# Side-chain swaps in a nanobody against KhpA

The target is the bacterial RNA-binding protein KhpA: MKEFIEYLVKQLVNKPDEVEVDETADNGSFAYKIKVANEDMGIVIGKEGKNIKSIRNLAKSKAIKENIRINIELLETSEVM

The starting nanobody, numbered sequentially along its chain: EVQLVESGGGLVQPGRSLTLSCAASGFTTSGKYAGWYRQAPGKQRELVAAIVGSHIKIADSVKGRFTISRDNAKNSIYLQMNSLRPEDTALYYCAAIDHYSVDLYWGQGTQVTVSS

The predicted pose of the binder on its target:
Amino acid sequence: MKEFIEYLVKQLVNKPDEVEVDETADNGSFAYKIKVANEDMGIVIGKEGKNIKSIRNLAKSKAIKENIRINIELLETSEVM
Amino acid sequence: EVQLVESGGGLVQPGRSLTLSCAASGFTTSGKYAGWYRQAPGKQRELVAAIVGSHIKIADSVKGRFTISRDNAKNSIYLQMNSLRPEDTALYYCAAIDHYSVDLYWGQGTQVTVSS
């Protein structure tokens, strides 16, 4: 699952080397947090959220076949370190 | 409940300035993707400006005239519109994404009309 989400996101962005997907357990399911370069966040989201919703829908379809529950999240970007 | 409330729209003459405000409640905008869209009559809604972290994207059609900023203390996003033109007439929407649900939230819109 993690690698699948990474693959999809890497195909959309300008800085694929900065793409990270973090997997965590979340109350009987798995959360996948997508991190991208700040300049790529708008690309991953897409017009009116269409791209990120498509990624979520594909991942949830795969999760059904694997009998797991998942959530797709975007990692917050720090404005100042 | 997430709410975005736009304000600051109105009728102005060409060449004037306006500042639009978007107050967010029910989530914190700091560090999240947020932006301004506009929709003119008969046109598709288009991105005007976006902010994520320190990164700002401004649409080419308004580059040099519009700027976007965020005030984390007020949980608010601003669009500064300078040198307004009749073609800037549109309904302006604030939008933000909830990074947990990846849902895009929209405000009700504020009308900006630029006319002599």
């Amino acid at each position: 699952m993690k690698e699948f989400i990474e693959y999809l996101v890497k195909q959309l962005v300008n800085k694929p080397d900065e793409v990270e997907v973090d997997e965590t357990a979340d109350n009987g399911s798995f959360a996948y947090k997508i991190k991208v370069a700040n300049e790529d966040m708008g690309i991953v989201i897409g017009k009116e959220g269409k791209n990120i919703k498509s990624i979520r829908n594909l991942a949830k379809s795969k999760a059904i076949k694997e009998n797991i529950r998942i959530n797709i999240e975007l990692l917050e970007t720090s404005e100042v370190m | 409940e997430v709410q975005l409330v736009e304000s600051g729209g109105g009728l102005v003459q060409p060449g004037r300035s306006l500042t639009l405000s978007c107050a967010a409640s029910g989530f914190t905008t700091s560090g999240k993707y947020a932006g301004w869209y506009r929709q003119a009559p008969g046109k598709q809604r288009e991105l005007v400006a976006a902010i994520v972290g320190s990164h700002i994207k401004i649409a080419d059609s308004v580059k040099g005239r519009f700027t976007i900023s965020r005030d984390n203390a007020k949980n608010s996003i601003y669009l500064q519109m300078n040198s307004l033109r009749p073609e800037d007439t549109a309904l302006y929407y604030c939008a933000a994404i909830d990074h947990y649900s990846v849902d895009l939230y929209w405000g009700q819109g504020t009308q900006v009309t630029v006319s002599s």

All structures here are computed, so every effect on binding is a prediction rather than a measurement.

## The CDR2 and CDR3 contacts

With H to T at position 55 and H to N at position 99, predicted binding weakens. In the parent sequence, meaning the best design so far, binder H55 rests against target N38 and E39. Binder H99 lies against target L74, pairs backbones with it and hydrogen-bonds to the backbone of target L75. The variant has no reliable pose, so neither swap can be singled out, and both are dropped.

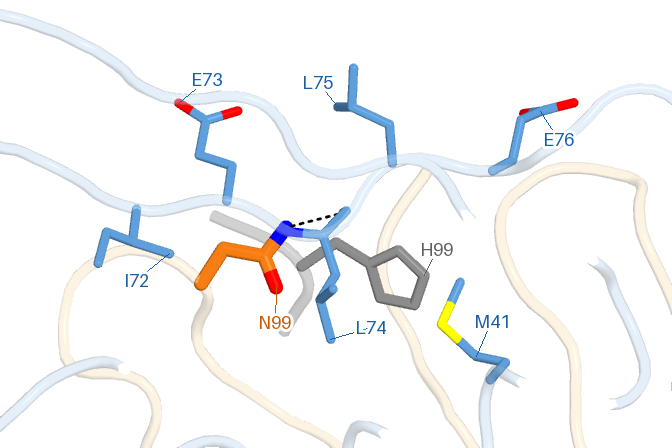
H to N at position 99 near target M41, L74, L75 and E76, with the old side chain gray, the new one orange and target residues blue. These views use one predicted model apiece and draw its polar contacts as dashes; the text follows the consensus of the predictions, so the two can differ.

A binder with only H to Q at position 99 is a far weaker predicted hit than the parent sequence. Glutamine can form hydrogen bonds but lacks histidine's flat ring, which may matter for packing against target L74 in this sequence. Without a dependable pose that remains a guess, and H99 stays.

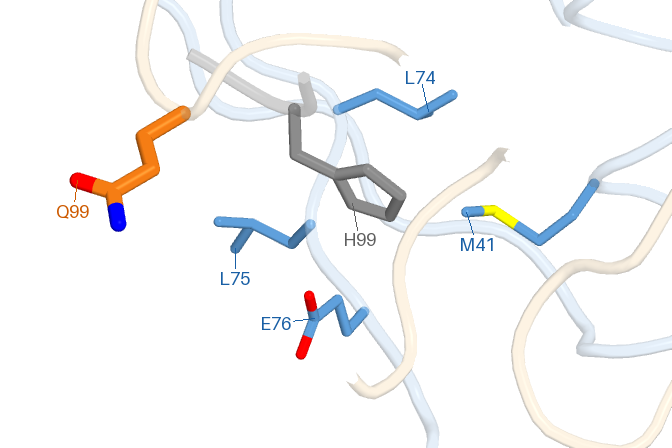
H to Q at position 99, with target M41, L74, L75 and E76.

Next comes V to T at position 52: predicted binding holds. Valine touches target N38 and M41, while the similarly sized but more polar threonine keeps only M41. A salt bridge from binder R45 to target E48 also disappears. These losses seem to cost little, but the swap brings no gain and is left out.

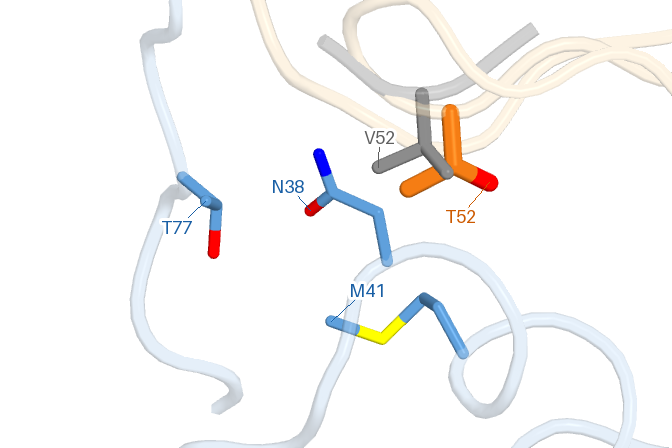
V to T at position 52, with target N38, M41 and T77.

What H to P at position 99 does is sharply reduce predicted binding. The model cannot place this variant with confidence. Proline has no backbone NH and restricts the shape of a loop, so it plausibly disrupts the backbone pairing with target L74. The parent sequence is unchanged.

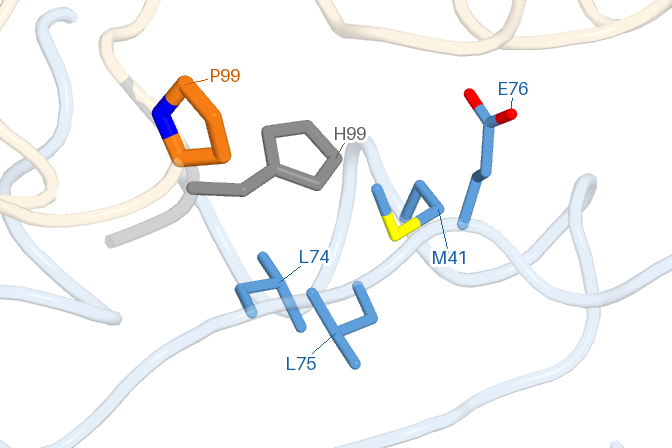
H to P at position 99, with target M41, L74, L75 and E76.

After I to W at position 97, the binder is expected to hold the target far more loosely than the parent sequence does. Isoleucine sits against the hydrophobic side chains of target I45 and L74. Tryptophan gives no trustworthy pose, perhaps because its double ring is too bulky for that space, and it is set aside.

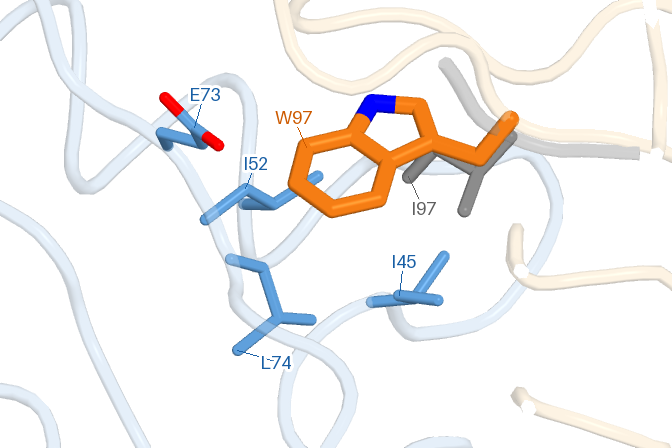
I to W at position 97, with target I45, I52, E73 and L74.

## The CDR1 edge

With S to D at position 30, predicted binding holds steady. Serine only grazes target E76 and E79, and aspartate is just as marginal beside target E76 and S78. Elsewhere, binder H99 gains contact with target E76, while binder N72 loses its hydrogen bond to target E79. The position seems too peripheral for the added charge to matter, and serine remains.

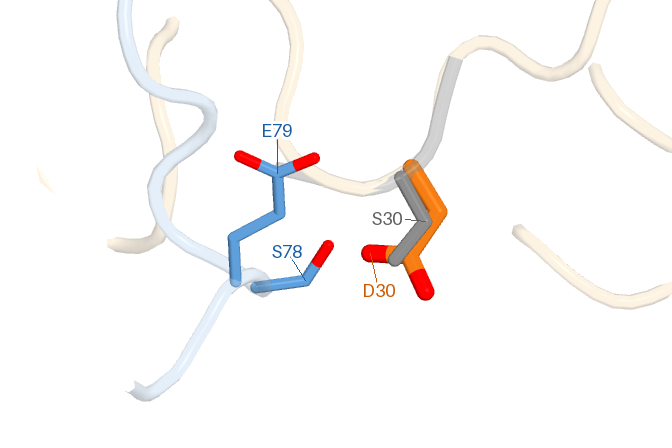
S to D at position 30, with target S78 and E79.

## Along the target's helices and strand

A binder with V to L at position 102 is a far stronger predicted hit than the parent sequence. Valine in this CDR3 position meets target I52, E73 and L74. Leucine, one carbon longer, keeps those contacts and also reaches target R56 and I72, which suggests that it better fills the space between helix and strand. Binder S54 replaces N72 as a hydrogen-bond partner of target E79, and binder H99 picks up target E76. L102 joins the parent sequence.

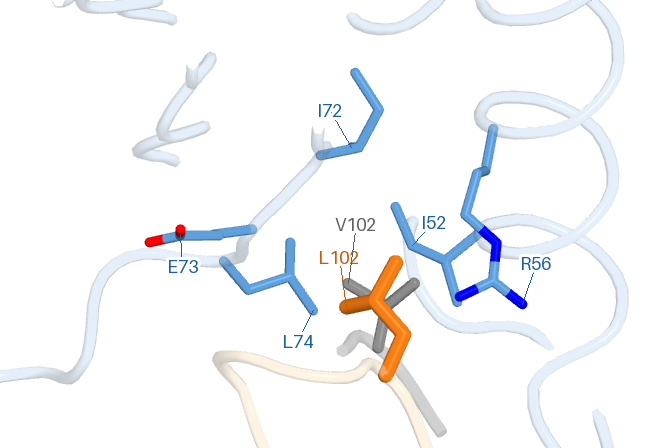
V to L at position 102, with target I52, R56, I72, E73 and L74.

On this new background, the swap is again H to Q at position 99: predicted binding worsens greatly. Histidine here touches target M41, L74 and E76, and bonds to the L74 backbone through both its own backbone and its side chain. The glutamine variant has no convincing pose, so L102 alone apparently cannot compensate. H99 is retained.

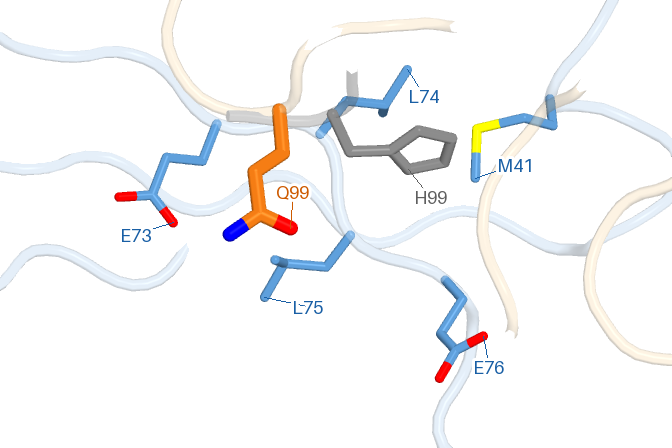
H to Q at position 99, with target M41, E73, L74, L75 and E76.

What Y to V at position 33 and Y to R at position 100 do together is cut predicted binding steeply. Binder Y33 covers target M41, G42 and I45, whereas the smaller valine misses G42. Binder Y100 leans on target E73, but arginine only brushes I72 and E73, despite a charge that could suit glutamate. The pose shifts, and binder H99 loses target M41. Poorer packing at either position could be responsible, and neither swap is kept.

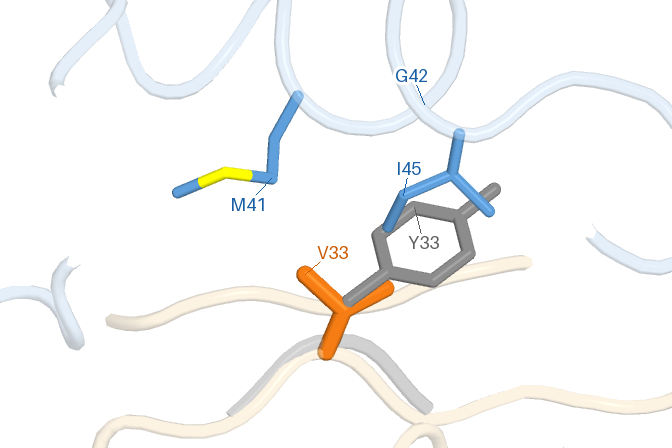
Y to V at position 33, with target M41, G42 and I45.

## In and around CDR2

After S to I at position 54, the binder is predicted to grip more loosely than the parent sequence does. Serine's hydrogen bond to target E79 gives way to packing against target E79 and M81. Binder G31, R70 and N72 gain polar contacts with E79, but the side chain of binder H99 loses its bond to the target L74 backbone. The losses appear to outweigh the gains, so serine stays.

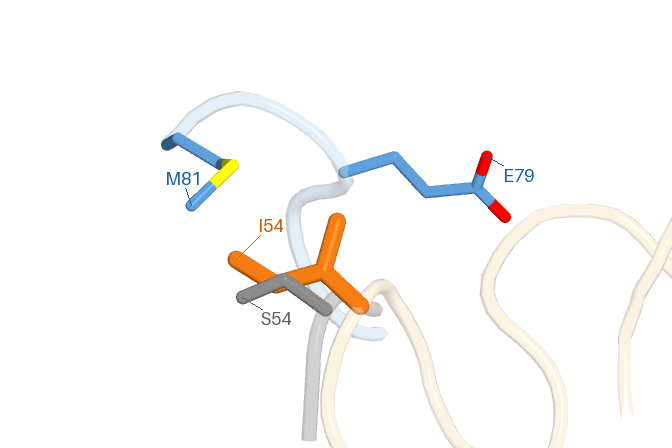
S to I at position 54, with target E79 and M81.

With V to A at position 52 and L to R at position 104, predicted binding weakens drastically. Binder V52 contacts target N38 and M41, and L104 in CDR3 lies against target E48. Alanine offers less packing surface, and arginine puts a flexible, charged chain where a hydrophobic one was. No reliable pose emerges to show which matters, and both swaps are discarded.

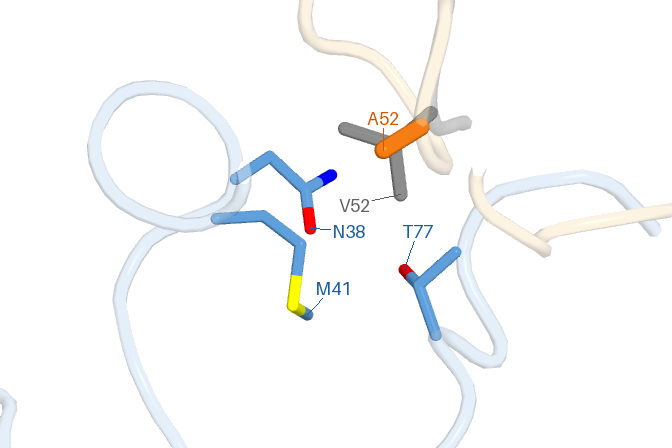
V to A at position 52, laid onto the parent sequence's pose, with target N38, M41 and T77.

A binder with K to N at position 57 is a stronger predicted hit than the parent sequence. The swap removes a positive charge from CDR2, but neither residue touches the target consistently, so the contacts do not explain the gain. N57 is carried forward.

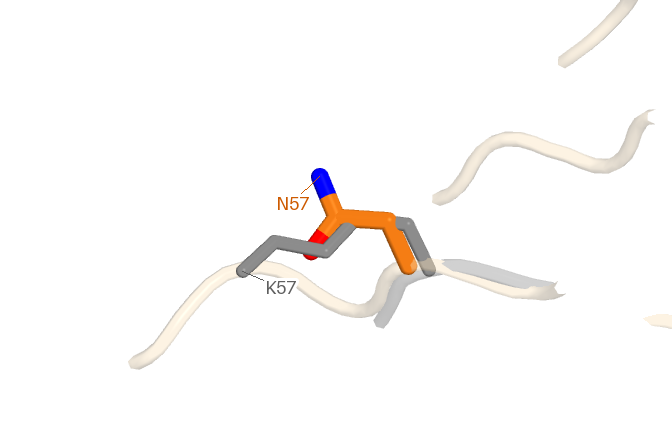
K to N at position 57, with no target residue close enough to draw.

## The CDR3 face and neighboring loops

Now the swap is I to F at position 97: predicted binding improves. In the current parent sequence, isoleucine contacts only target I45, whereas phenylalanine spans target I45, I52 and L74. Binder D103 also gains a salt bridge to target K53, while binder Y37 loses contact with target E48. A single ring seems to fill this hydrophobic patch where tryptophan, tried on an earlier parent, may have crowded it. F97 is adopted.

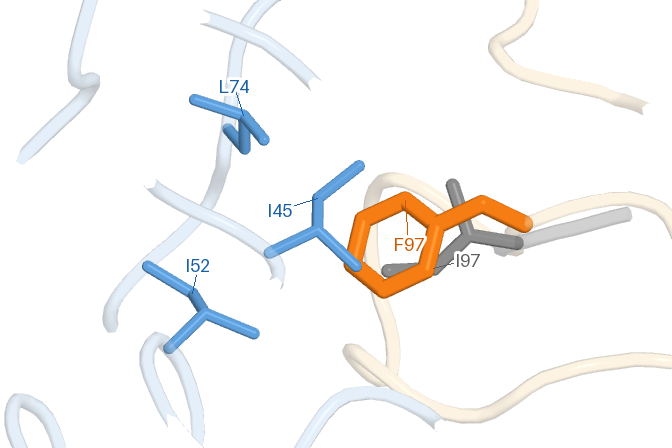
I to F at position 97, with target I45, I52 and L74.

What Y to V at position 100 does, basically, is leave predicted binding as it was. Both side chains rest against target E73, so the aromatic ring appears dispensable for that contact. The parent sequence keeps its tyrosine.

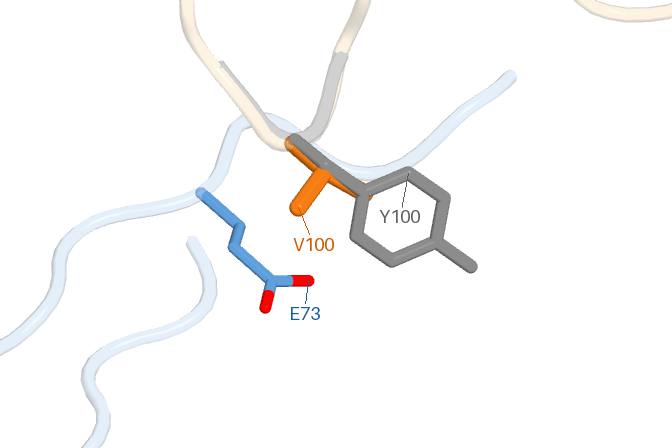
Y to V at position 100, with target E73.

After I to Y at position 58, the binder is expected to hold on about as tightly as the parent sequence does. Neither side chain at this CDR2 position makes lasting contact with the target, which fits the neutral result. Isoleucine remains.

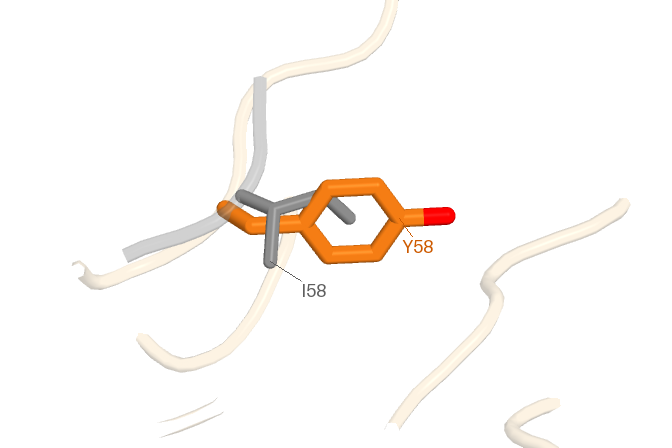
I to Y at position 58, with no target residue near enough to show.

With T to L at position 29 and H to Q at position 99, predicted binding improves. Binder position 29, in CDR1, has no stable target contact before or after. Binder Q99 preserves the backbone pairing with target L74 and the packing against E76, but gives up histidine's side-chain hydrogen bond and its packing against target M41 and L74.

These contacts do not account for the gain. L29 might influence loop shape, or N57 and F97, both absent from the earlier glutamine variants, might make Q99 tolerable. Neither swap can take the credit alone, and both enter the parent sequence.

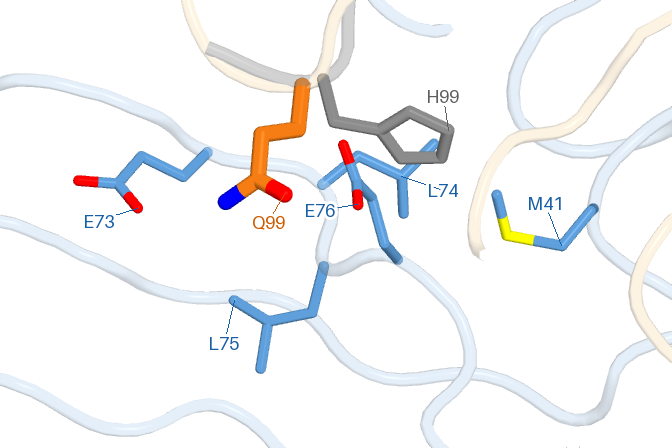
H to Q at position 99, with target M41, E73, L74, L75 and E76.

A binder with S to I at position 54, now on this updated background, is a weaker predicted hit than the parent sequence. Binder S54 hydrogen-bonds to target E79 through both backbone and side chain, while isoleucine only touches target M81. As before, a hydrophobic contact seems a poor substitute for a hydroxyl beside a carboxylate, and serine is kept.

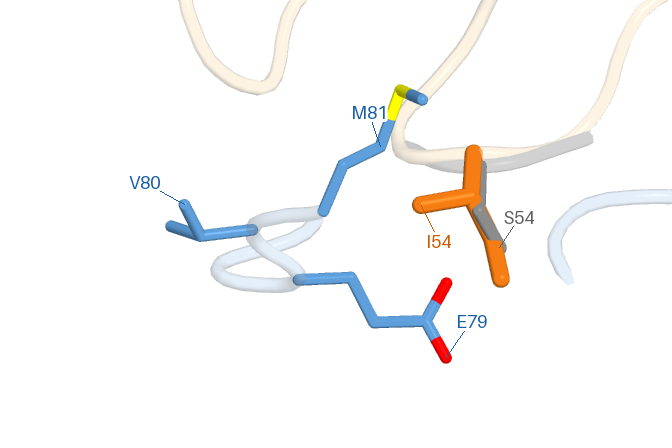
S to I at position 54, with target E79, V80 and M81.

## The whole interface

The best design carries T to L at position 29, K to N at position 57, I to F at position 97, H to Q at position 99 and V to L at position 102. It is predicted to bind far better than the start, with a confidently modeled interface.

Its sequence is: EVQLVESGGGLVQPGRSLTLSCAASGFTLSGKYAGWYRQAPGKQRELVAAIVGSHINIADSVKGRFTISRDNAKNSIYLQMNSLRPEDTALYYCAAFDQYSLDLYWGQGTQVTVSS

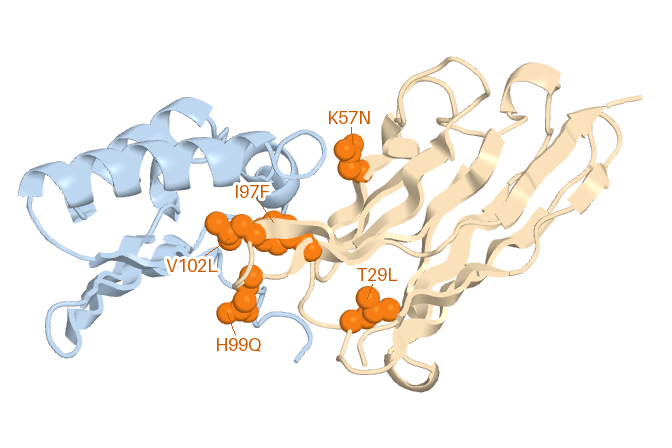
The final complex, with the target pale blue, the binder pale orange and the side chains that differ from the start as orange spheres.

## What KhpA wants from a binder

The predictions favor well-sized hydrophobic side chains in CDR3. The clearest cases are leucine at binder position 102, against target I52, R56 and I72, and phenylalanine at binder position 97, against target I45, I52 and L74. Beside them, binder position 99 pairs backbones with target L74. Histidine is favored there in the earlier sequences, and glutamine does well only in the company of binder L29, N57 and F97.

Around this core, the models favor serine at binder position 54 for hydrogen bonding to target E79. The best design also has salt bridges from binder K32, R45 and D103 to target E76, E48 and K53, respectively, though no swap tests them directly. Binder positions 30, 52, 58 and 100 each tolerate the single swap tried there.

The predictions argue against tryptophan at binder position 97, proline at 99 and isoleucine at 54. They also suggest preserving the packing of binder Y33, H55 and L104, with less certainty, because each is changed only alongside another swap.